# Designing a minibinder for a catalase-related domain

The target, a catalase-related domain-containing protein from Bacteroidota, offers a mostly helical surface where aromatic and aliphatic side chains lie among polar ones. An 85-residue minibinder covers it, chiefly with its first and fourth helices.

Target: MTTVQQKITKPNDFKQAGDFYRSLSETDKASLIKNLSGDLAAVKNKDVARKMVGYFYLADADYGTRLAKALNFSREEVEALFRK

Starting binder: MSARKKLRNFIKAIVIILALLADDPDILEEFPLSDDPDDEEQISEFNKLKAKIKVFKKVPDDIKRVLINSIDTMIDIFKRQIKKQ

The two are predicted to dock like this:
Amino acid sequence: MTTVQQKITKPNDFKQAGDFYRSLSETDKASLIKNLSGDLAAVKNKDVARKMVGYFYLADADYGTRLAKALNFSREEVEALFRK
Amino acid sequence: MSARKKLRNFIKAIVIILALLADDPDILEEFPLSDDPDDEEQISEFNKLKAKIKVFKKVPDDIKRVLINSIDTMIDIFKRQIKKQ
């Protein structure tokens, strides 16, 4: 199976995106998690929502872990997305 | 790395997410970002990106809402950061 991820991205592309998250105050991080998790909870396709949490996890593990917790996704479910 | 560059890298990841969800790498060419915008240009560029996402047909509306709202949140944070400077 050929994916866009194999052709256009590397894990470091998302890691660089995490630099913005890592620069935020705790207040701003909490706000970001609340807003994003609220929107993700309303997504109809839950497999896609889990994929998106996985992408944010690649940006920063704290980012993805907080999102997954807010959505009641296990850490194992998020990590499993990288094996597809 | 400057706050401007960090934010641009994050928004670039949003475009990559669109490409991954649509399974279409050509999307990266449809949503180009400037290399070194000033603060005003960056905000204008991100507002244009939101408009492009809104009309993008290959991704469901609820997913597009997540991405658009994330961009809005990032713009608000960035505006506060440049005001502190």
């Amino acid at each position: 199976m050929t994916t866009v991820q194999q052709k256009i991205t590397k894990p470091n592309d998302f890691k660089q995106a995490g630099d913005f998250y890592r620069s935020l105050s705790e207040t701003d991080k909490a706000s970001l998690i609340k807003n994003l998790s609220g929107d993700l909870a309303a997504v109809k396709n839950k497999d896609v929502a889990r994929k998106m949490v996985g992408y944010f996890y690649l940006a920063d593990a704290d980012y993805g872990t907080r999102l997954a917790k807010a959505l009641n996704f296990s850490r194992e479910e998020v990590e499993a997305l990288f094996r597809k | 790395m400057s706050a401007r560059k960090k934010l641009r890298n994050f928004i670039k990841a949003i475009v990559i997410i669109l490409a991954l969800l649509a399974d279409d790498p050509d999307i990266l060419e449809e949503f180009p970002l400037s290399d070194d915008p000033d603060d005003e240009e960056q905000i204008s560029e991100f507002n244009k990106l939101k408009a492009k996402i809104k009309v993008f047909k290959k991704v469901p509306d609820d997913i597009k809402r997540v991405l658009i709202n994330s961009i809005d949140t990032m713009i608000d944070i960035f505006k506060r950061q440049i005001k502190k400077q």

All structures and outcomes here are computed, with no affinity measurements behind them. Each mutant is made from and compared with the incumbent, the best design so far. Mutations are always in the binder.

## Arg80Lys

Problem: Is Arg80Lys likely to improve, impair or maintain binding?

Solution: It is predicted to maintain binding. Both arginine and lysine reach from helix 4 to form a salt bridge with target Asp28, so either positive side chain seems adequate. The starting design remains the incumbent.

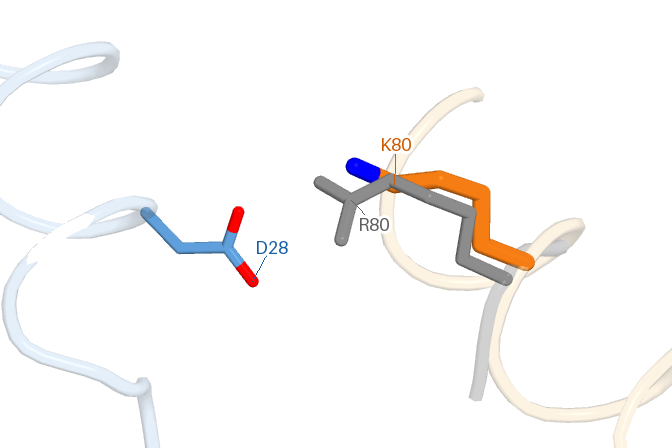
Arg80Lys is shown with the old side chain in gray, the new one in orange and target Asp28 in blue. The close-ups each come from a single predicted structure, whose polar contacts are dashed; some don't hold up in repeat predictions, and the text doesn't count them.

## Leu7Ile, Ile63Val and Gln81Arg

Problem: Does this triple mutant bind more tightly or more loosely than the incumbent?

Solution: Neither; predicted binding is similar, and the incumbent stays. Position 7 in helix 1 still meets target Phe20. In helix 4, the smaller Val63 keeps target Val48 and Met52 but loses Val43, while Arg81 finds no lasting partner. These conservative hydrophobic swaps apparently preserve enough packing.

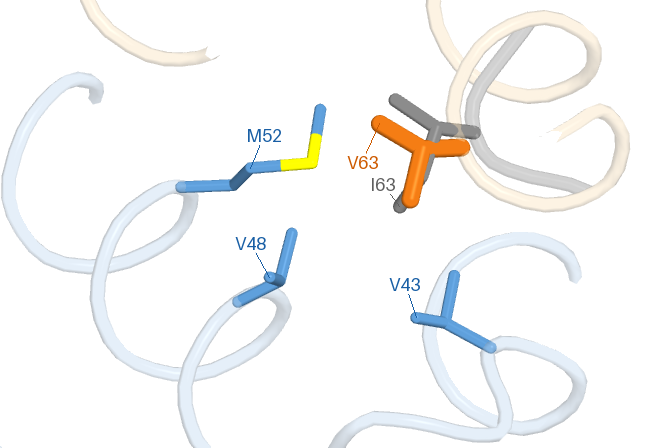
Ile63Val is shown with target Val43, Val48 and Met52.

## Lys6Ile, Ile16Val and Thr73Leu

Problem: Should these mutations go into affinity maturation?

Solution: No; they are predicted to undermine binding. In helix 1, Ile6 keeps target Phe20 but loses Asp19, and Val16 trades target Asp13 for Ile8. In helix 4, Leu73 rests on target Leu32 as threonine does, but binder Met74 loses that contact. Removing a positive charge beside target Asp19 may hurt, though no mutation is isolated.

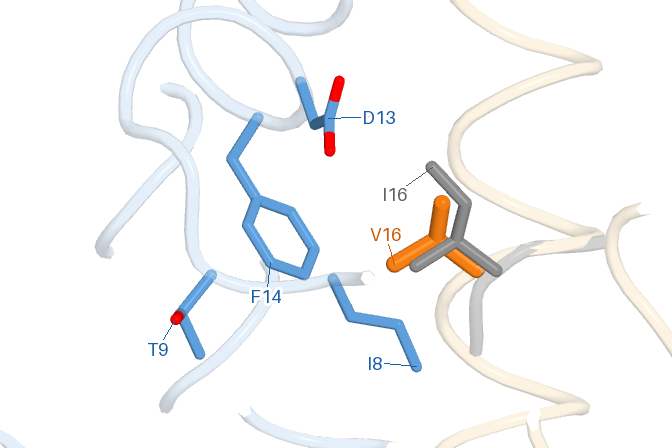
Ile16Val is shown with target Ile8, Thr9, Asp13 and Phe14.

## Thr73Gln

Problem: Would you expect Thr73Gln to improve, impair or maintain binding?

Solution: It improves predicted binding, and this mutant becomes the incumbent. Threonine only lies against target Leu32. Glutamine keeps that contact and adds hydrogen bonds to target Asn35 and Ser31, including the serine's backbone. Its longer side chain probably brings the amide within reach of polar partners that threonine misses. Binder Ile77 also gains contact with target Leu32.

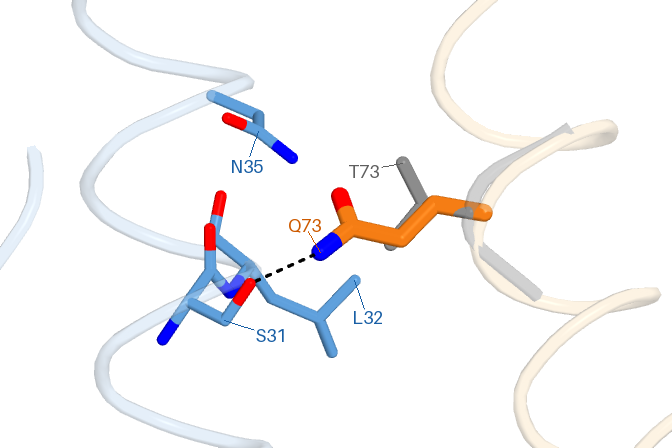
Thr73Gln is shown with target Ser31, Leu32 and Asn35.

## Val66Pro

Problem: Does Val66Pro make binding tighter or looser?

Solution: Neither, by prediction, so the incumbent stands. Proline covers the same target residues as valine: Asp39, Leu40 and Met52. It lacks a backbone amide hydrogen and often disrupts helices, but seems tolerated this early in helix 4.

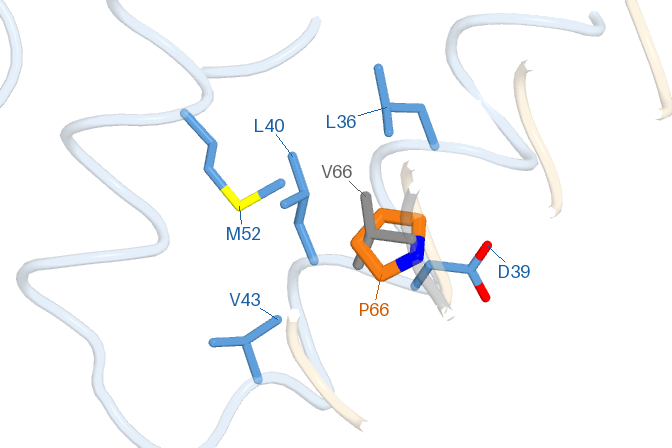
Val66Pro is shown with target Asp39, Leu40, Met52 and their neighbors.

## Ile16Asp, Ile17Met and Met74Gly

Problem: Should this set be carried forward?

Solution: It is optional; predicted binding is about the same, and the set is left out. Asp16 loses target Asp13 and Phe14, keeping only Ile8. Gly74 gives up methionine's packing against target Phe20 and Leu32. In helix 1, Met17 reaches target Phe56 as well as Phe14 and Tyr55, which may offset the losses.

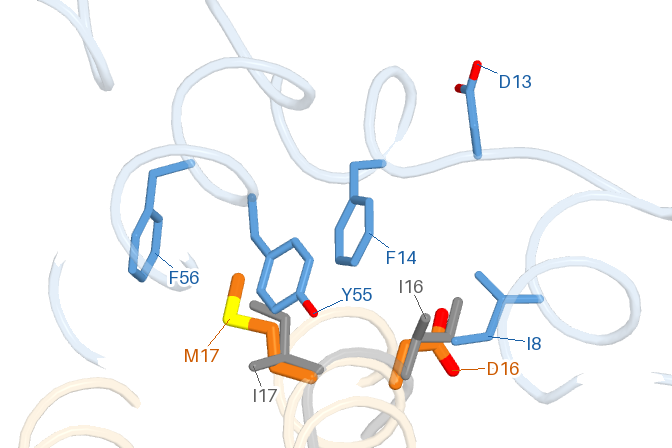
Ile17Met and Ile16Asp are shown with target Ile8, Asp13, Phe14, Tyr55 and Phe56.

## Lys6Arg, Ile17Met and Met74Gly

Problem: Does this combination improve, impair or maintain binding?

Solution: It maintains modelled binding and is not adopted. Arg6 keeps the positive charge beside target Asp19, still touches Phe20 and adds a hydrogen bond to Ser23. Met17 again gains target Phe56, while Gly74 sheds packing and binder Phe10 loses target Ala17, Phe56 and Tyr63. Gains and losses plausibly cancel.

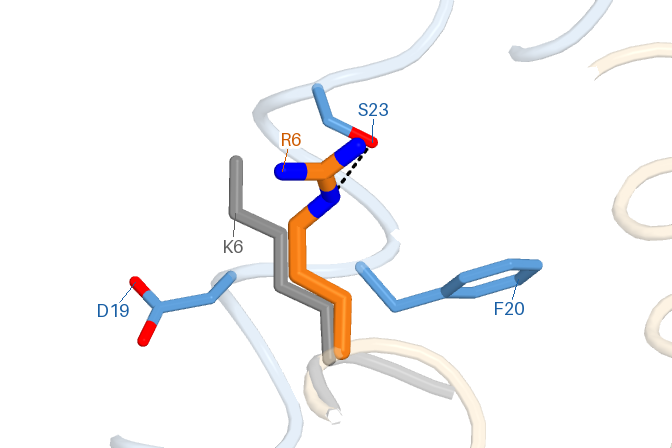
Lys6Arg is shown with target Asp19, Phe20 and Ser23.

## Lys6Val, Asp26Asn and Gln81Ala

Problem: Does this mutant hold the target more tightly or more loosely?

Solution: More loosely, the prediction says, so it is dropped. Val6 still touches target Asp19 and Phe20, position 26 in helix 2 has no stable target contact either way, and Ala81 loses only a glancing touch on target Leu24. Binder Ile77 slips off target Leu32. The mutated residues' contacts explain little, though losing lysine's charge may matter.

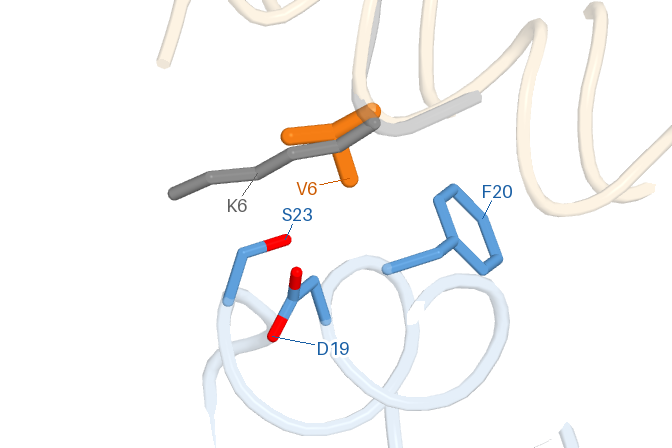
Lys6Val is shown with target Asp19, Phe20 and Ser23.

## Leu28Gln

Problem: Does Leu28Gln belong in affinity maturation?

Solution: It is optional, with little effect on predicted binding, and leucine stays. From helix 2, leucine only grazes target Lys7 and Ile8. Glutamine settles against that isoleucine, but this peripheral contact seems to count for little.

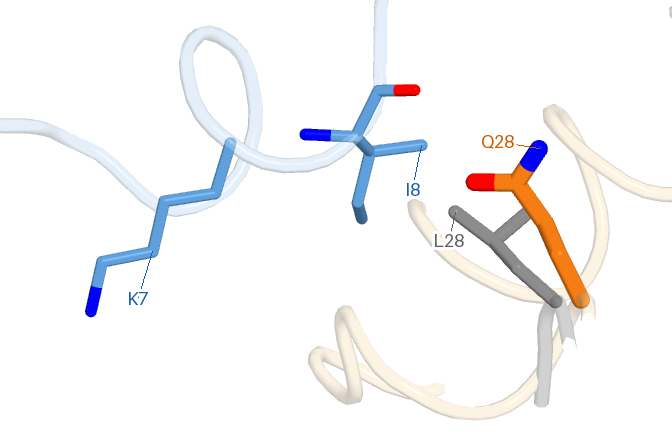
Leu28Gln is shown with target Lys7 and Ile8.

## Ser70Gln

Problem: Is Ser70Gln likely to improve, impair or maintain binding?

Solution: It is expected to maintain binding, leaving the incumbent in place. Serine in helix 4 scarcely reaches target Leu36, whereas glutamine packs there and hydrogen-bonds to target Tyr63. Binder Asn69 meanwhile loses packing against target Asp39. The new bond may only repay the cost of stripping water from the amide.

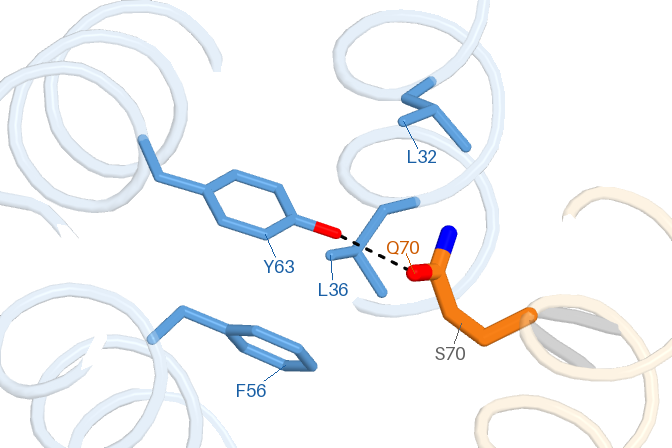
Ser70Gln is shown with target Leu32, Leu36, Phe56 and Tyr63.

## Met1Phe

Problem: Does Met1Phe tighten or loosen binding?

Solution: Neither; computed binding is similar, and methionine stays. Both side chains merely brush target Asp19 from the binder's N-terminal loop, where an aromatic ring apparently finds nothing hydrophobic to cover.

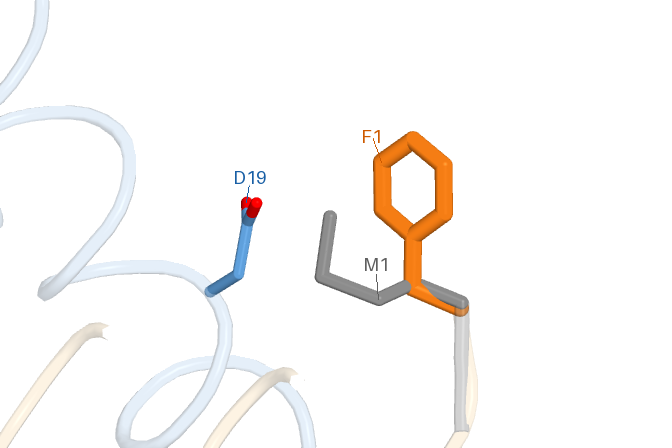
Met1Phe is shown with target Asp19.

## Leu67Tyr

Problem: Should Leu67Tyr be carried forward?

Solution: No; it weakens predicted binding. Tyrosine in helix 4 meets target Met52 as leucine does, but binder Ile16 and Leu20 lose target Phe14, and binder Ile77 loses target Leu32. The bulkier ring may shift how both helices sit.

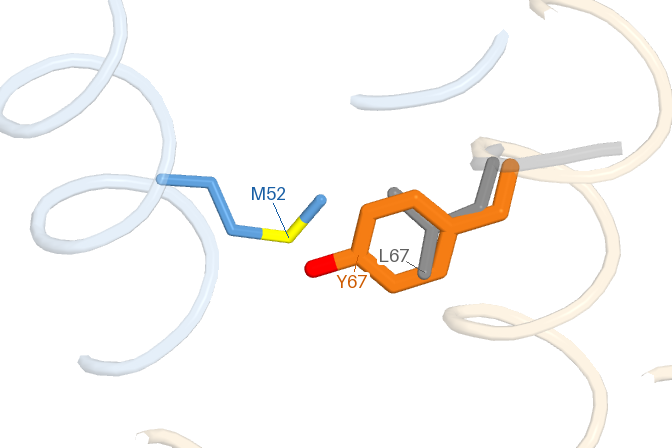
Leu67Tyr is shown with target Met52.

## Ala3Leu, Val66Pro and Met74Gly

Problem: Do these mutations improve, impair or maintain binding?

Solution: They improve predicted binding, and all three enter the incumbent. Leu3 in helix 1 reaches target Phe20, which alanine does not, while Gly74 nearly withdraws from that ring and leaves target Leu32. Pro66 keeps valine's contacts. Target Phe56 gains binder Ile17 and loses binder Phe10.

Leu3 is a tempting explanation, since Val66Pro alone and the earlier Met74Gly combinations are neutral. However, it is never tested alone, so the credit belongs to the set.

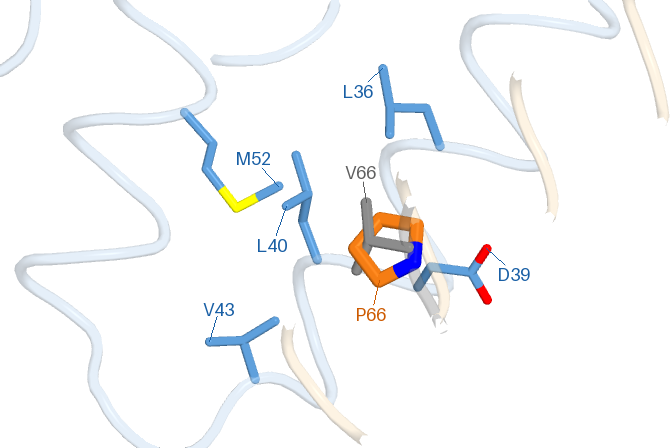
Val66Pro is shown with target Leu36, Asp39, Leu40, Val43 and Met52.

## Ser70Gln alongside Gly74

Problem: In this new background, does Ser70Gln give tighter or looser binding?

Solution: Neither, by prediction, and serine stays. Glutamine again engages target Leu36 and Tyr63, now also hydrogen-bonding to the backbone of target Leu32. Extra hydrogen bonds need not make a better design.

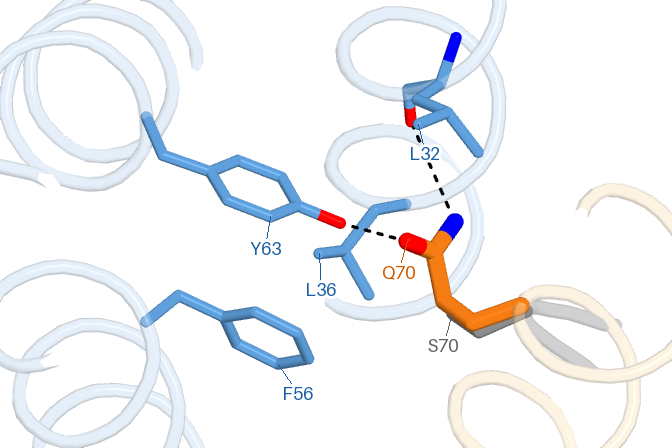
Ser70Gln is shown with target Leu32, Leu36, Phe56 and Tyr63.

## Ile63Val, Ser70Gln and Lys83Ala

Problem: Should this trio in helix 4 go into affinity maturation?

Solution: It is optional; modelled binding holds steady, and the incumbent stays. Val63 touches target Met52 in addition to Val48, and Gln70 repeats its bonds to target Leu32 and Tyr63. Position 83 has no lasting target contact either way. The contacts do not explain why no benefit follows.

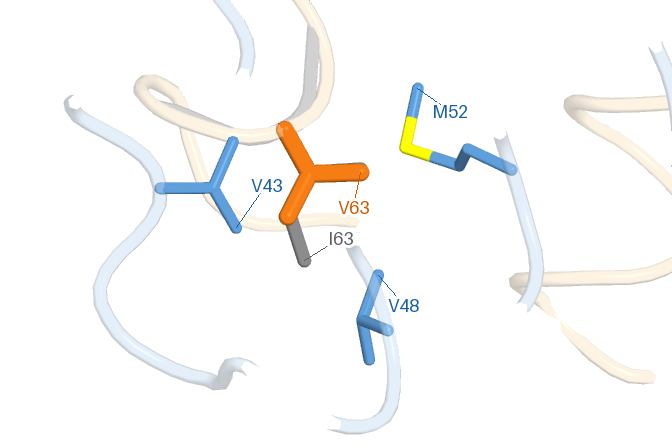
Ile63Val is shown with target Val43, Val48 and Met52.

## Ile17Met

Problem: Does Ile17Met alone improve, impair or maintain binding?

Solution: It maintains predicted binding and is not adopted. In this incumbent, isoleucine already reaches target Phe14, Tyr55 and Phe56. Methionine covers the same rings, so its extra length seems to offer little.

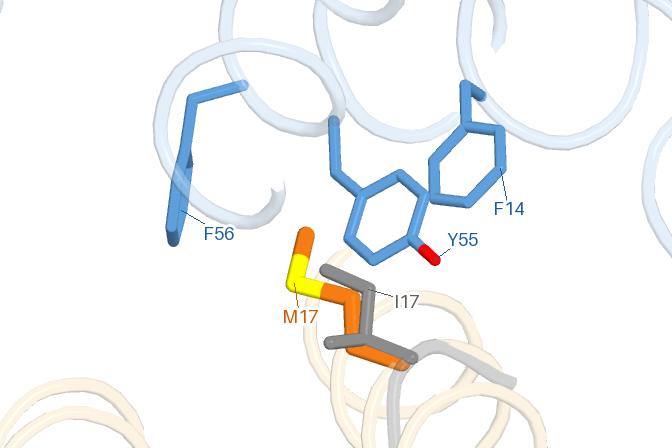
Ile17Met is shown with target Phe14, Tyr55 and Phe56.

## Ile63Val

Problem: Does Ile63Val alone make binding tighter or looser?

Solution: Neither; the mutant is predicted to bind about as well, and isoleucine stays. Valine keeps target Val48 and adds Met52, suggesting that either branched hydrophobic side chain fits this patch.

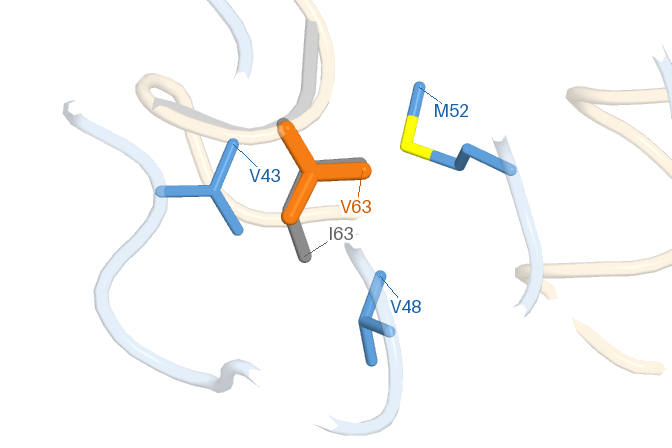
Ile63Val is shown with target Val43, Val48 and Met52.

## What this target wants from a binder

The best design carries Ala3Leu, Val66Pro, Thr73Gln and Met74Gly. It is predicted to be far better than the start, and its interface is modelled with confidence.

Final binder: MSLRKKLRNFIKAIVIILALLADDPDILEEFPLSDDPDDEEQISEFNKLKAKIKVFKKVPDDIKRPLINSIDQGIDIFKRQIKKQ

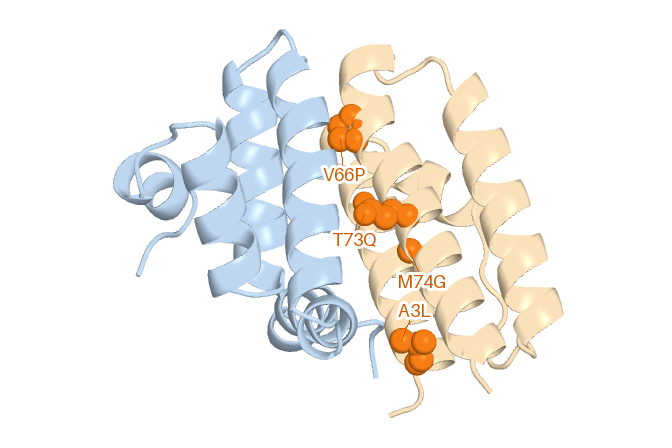
The final complex is shown with the target in pale blue, the binder in pale orange and the mutated side chains as orange spheres.

The predictions favor hydrophobic side chains along binder helix 1. Leu3, Leu7 and Phe10 gather on target Phe20, while binder Ile17 and Leu20 cover target Phe14 and Tyr55. Binder Leu21, Ile63, Pro66 and Leu67 supply moderately sized nonpolar groups around target Val48 and Met52. Methionine also serves at position 17, and valine at 63.

Among polar contacts, the predictions most clearly favor glutamine at binder position 73, bonding to target Ser31 and Asn35. The binder also retains hydrogen bonds from Asp62 to the backbone of target Lys44 and from Asn69 to target Asp39, with either arginine or lysine at 80 pairing with target Asp28.

They argue against tyrosine at binder position 67 and, less certainly because other mutations accompany the change, against replacing the positive residue at 6 with isoleucine or valine. Phenylalanine at 1 and glutamine at 28 or 70 bring no predicted gain.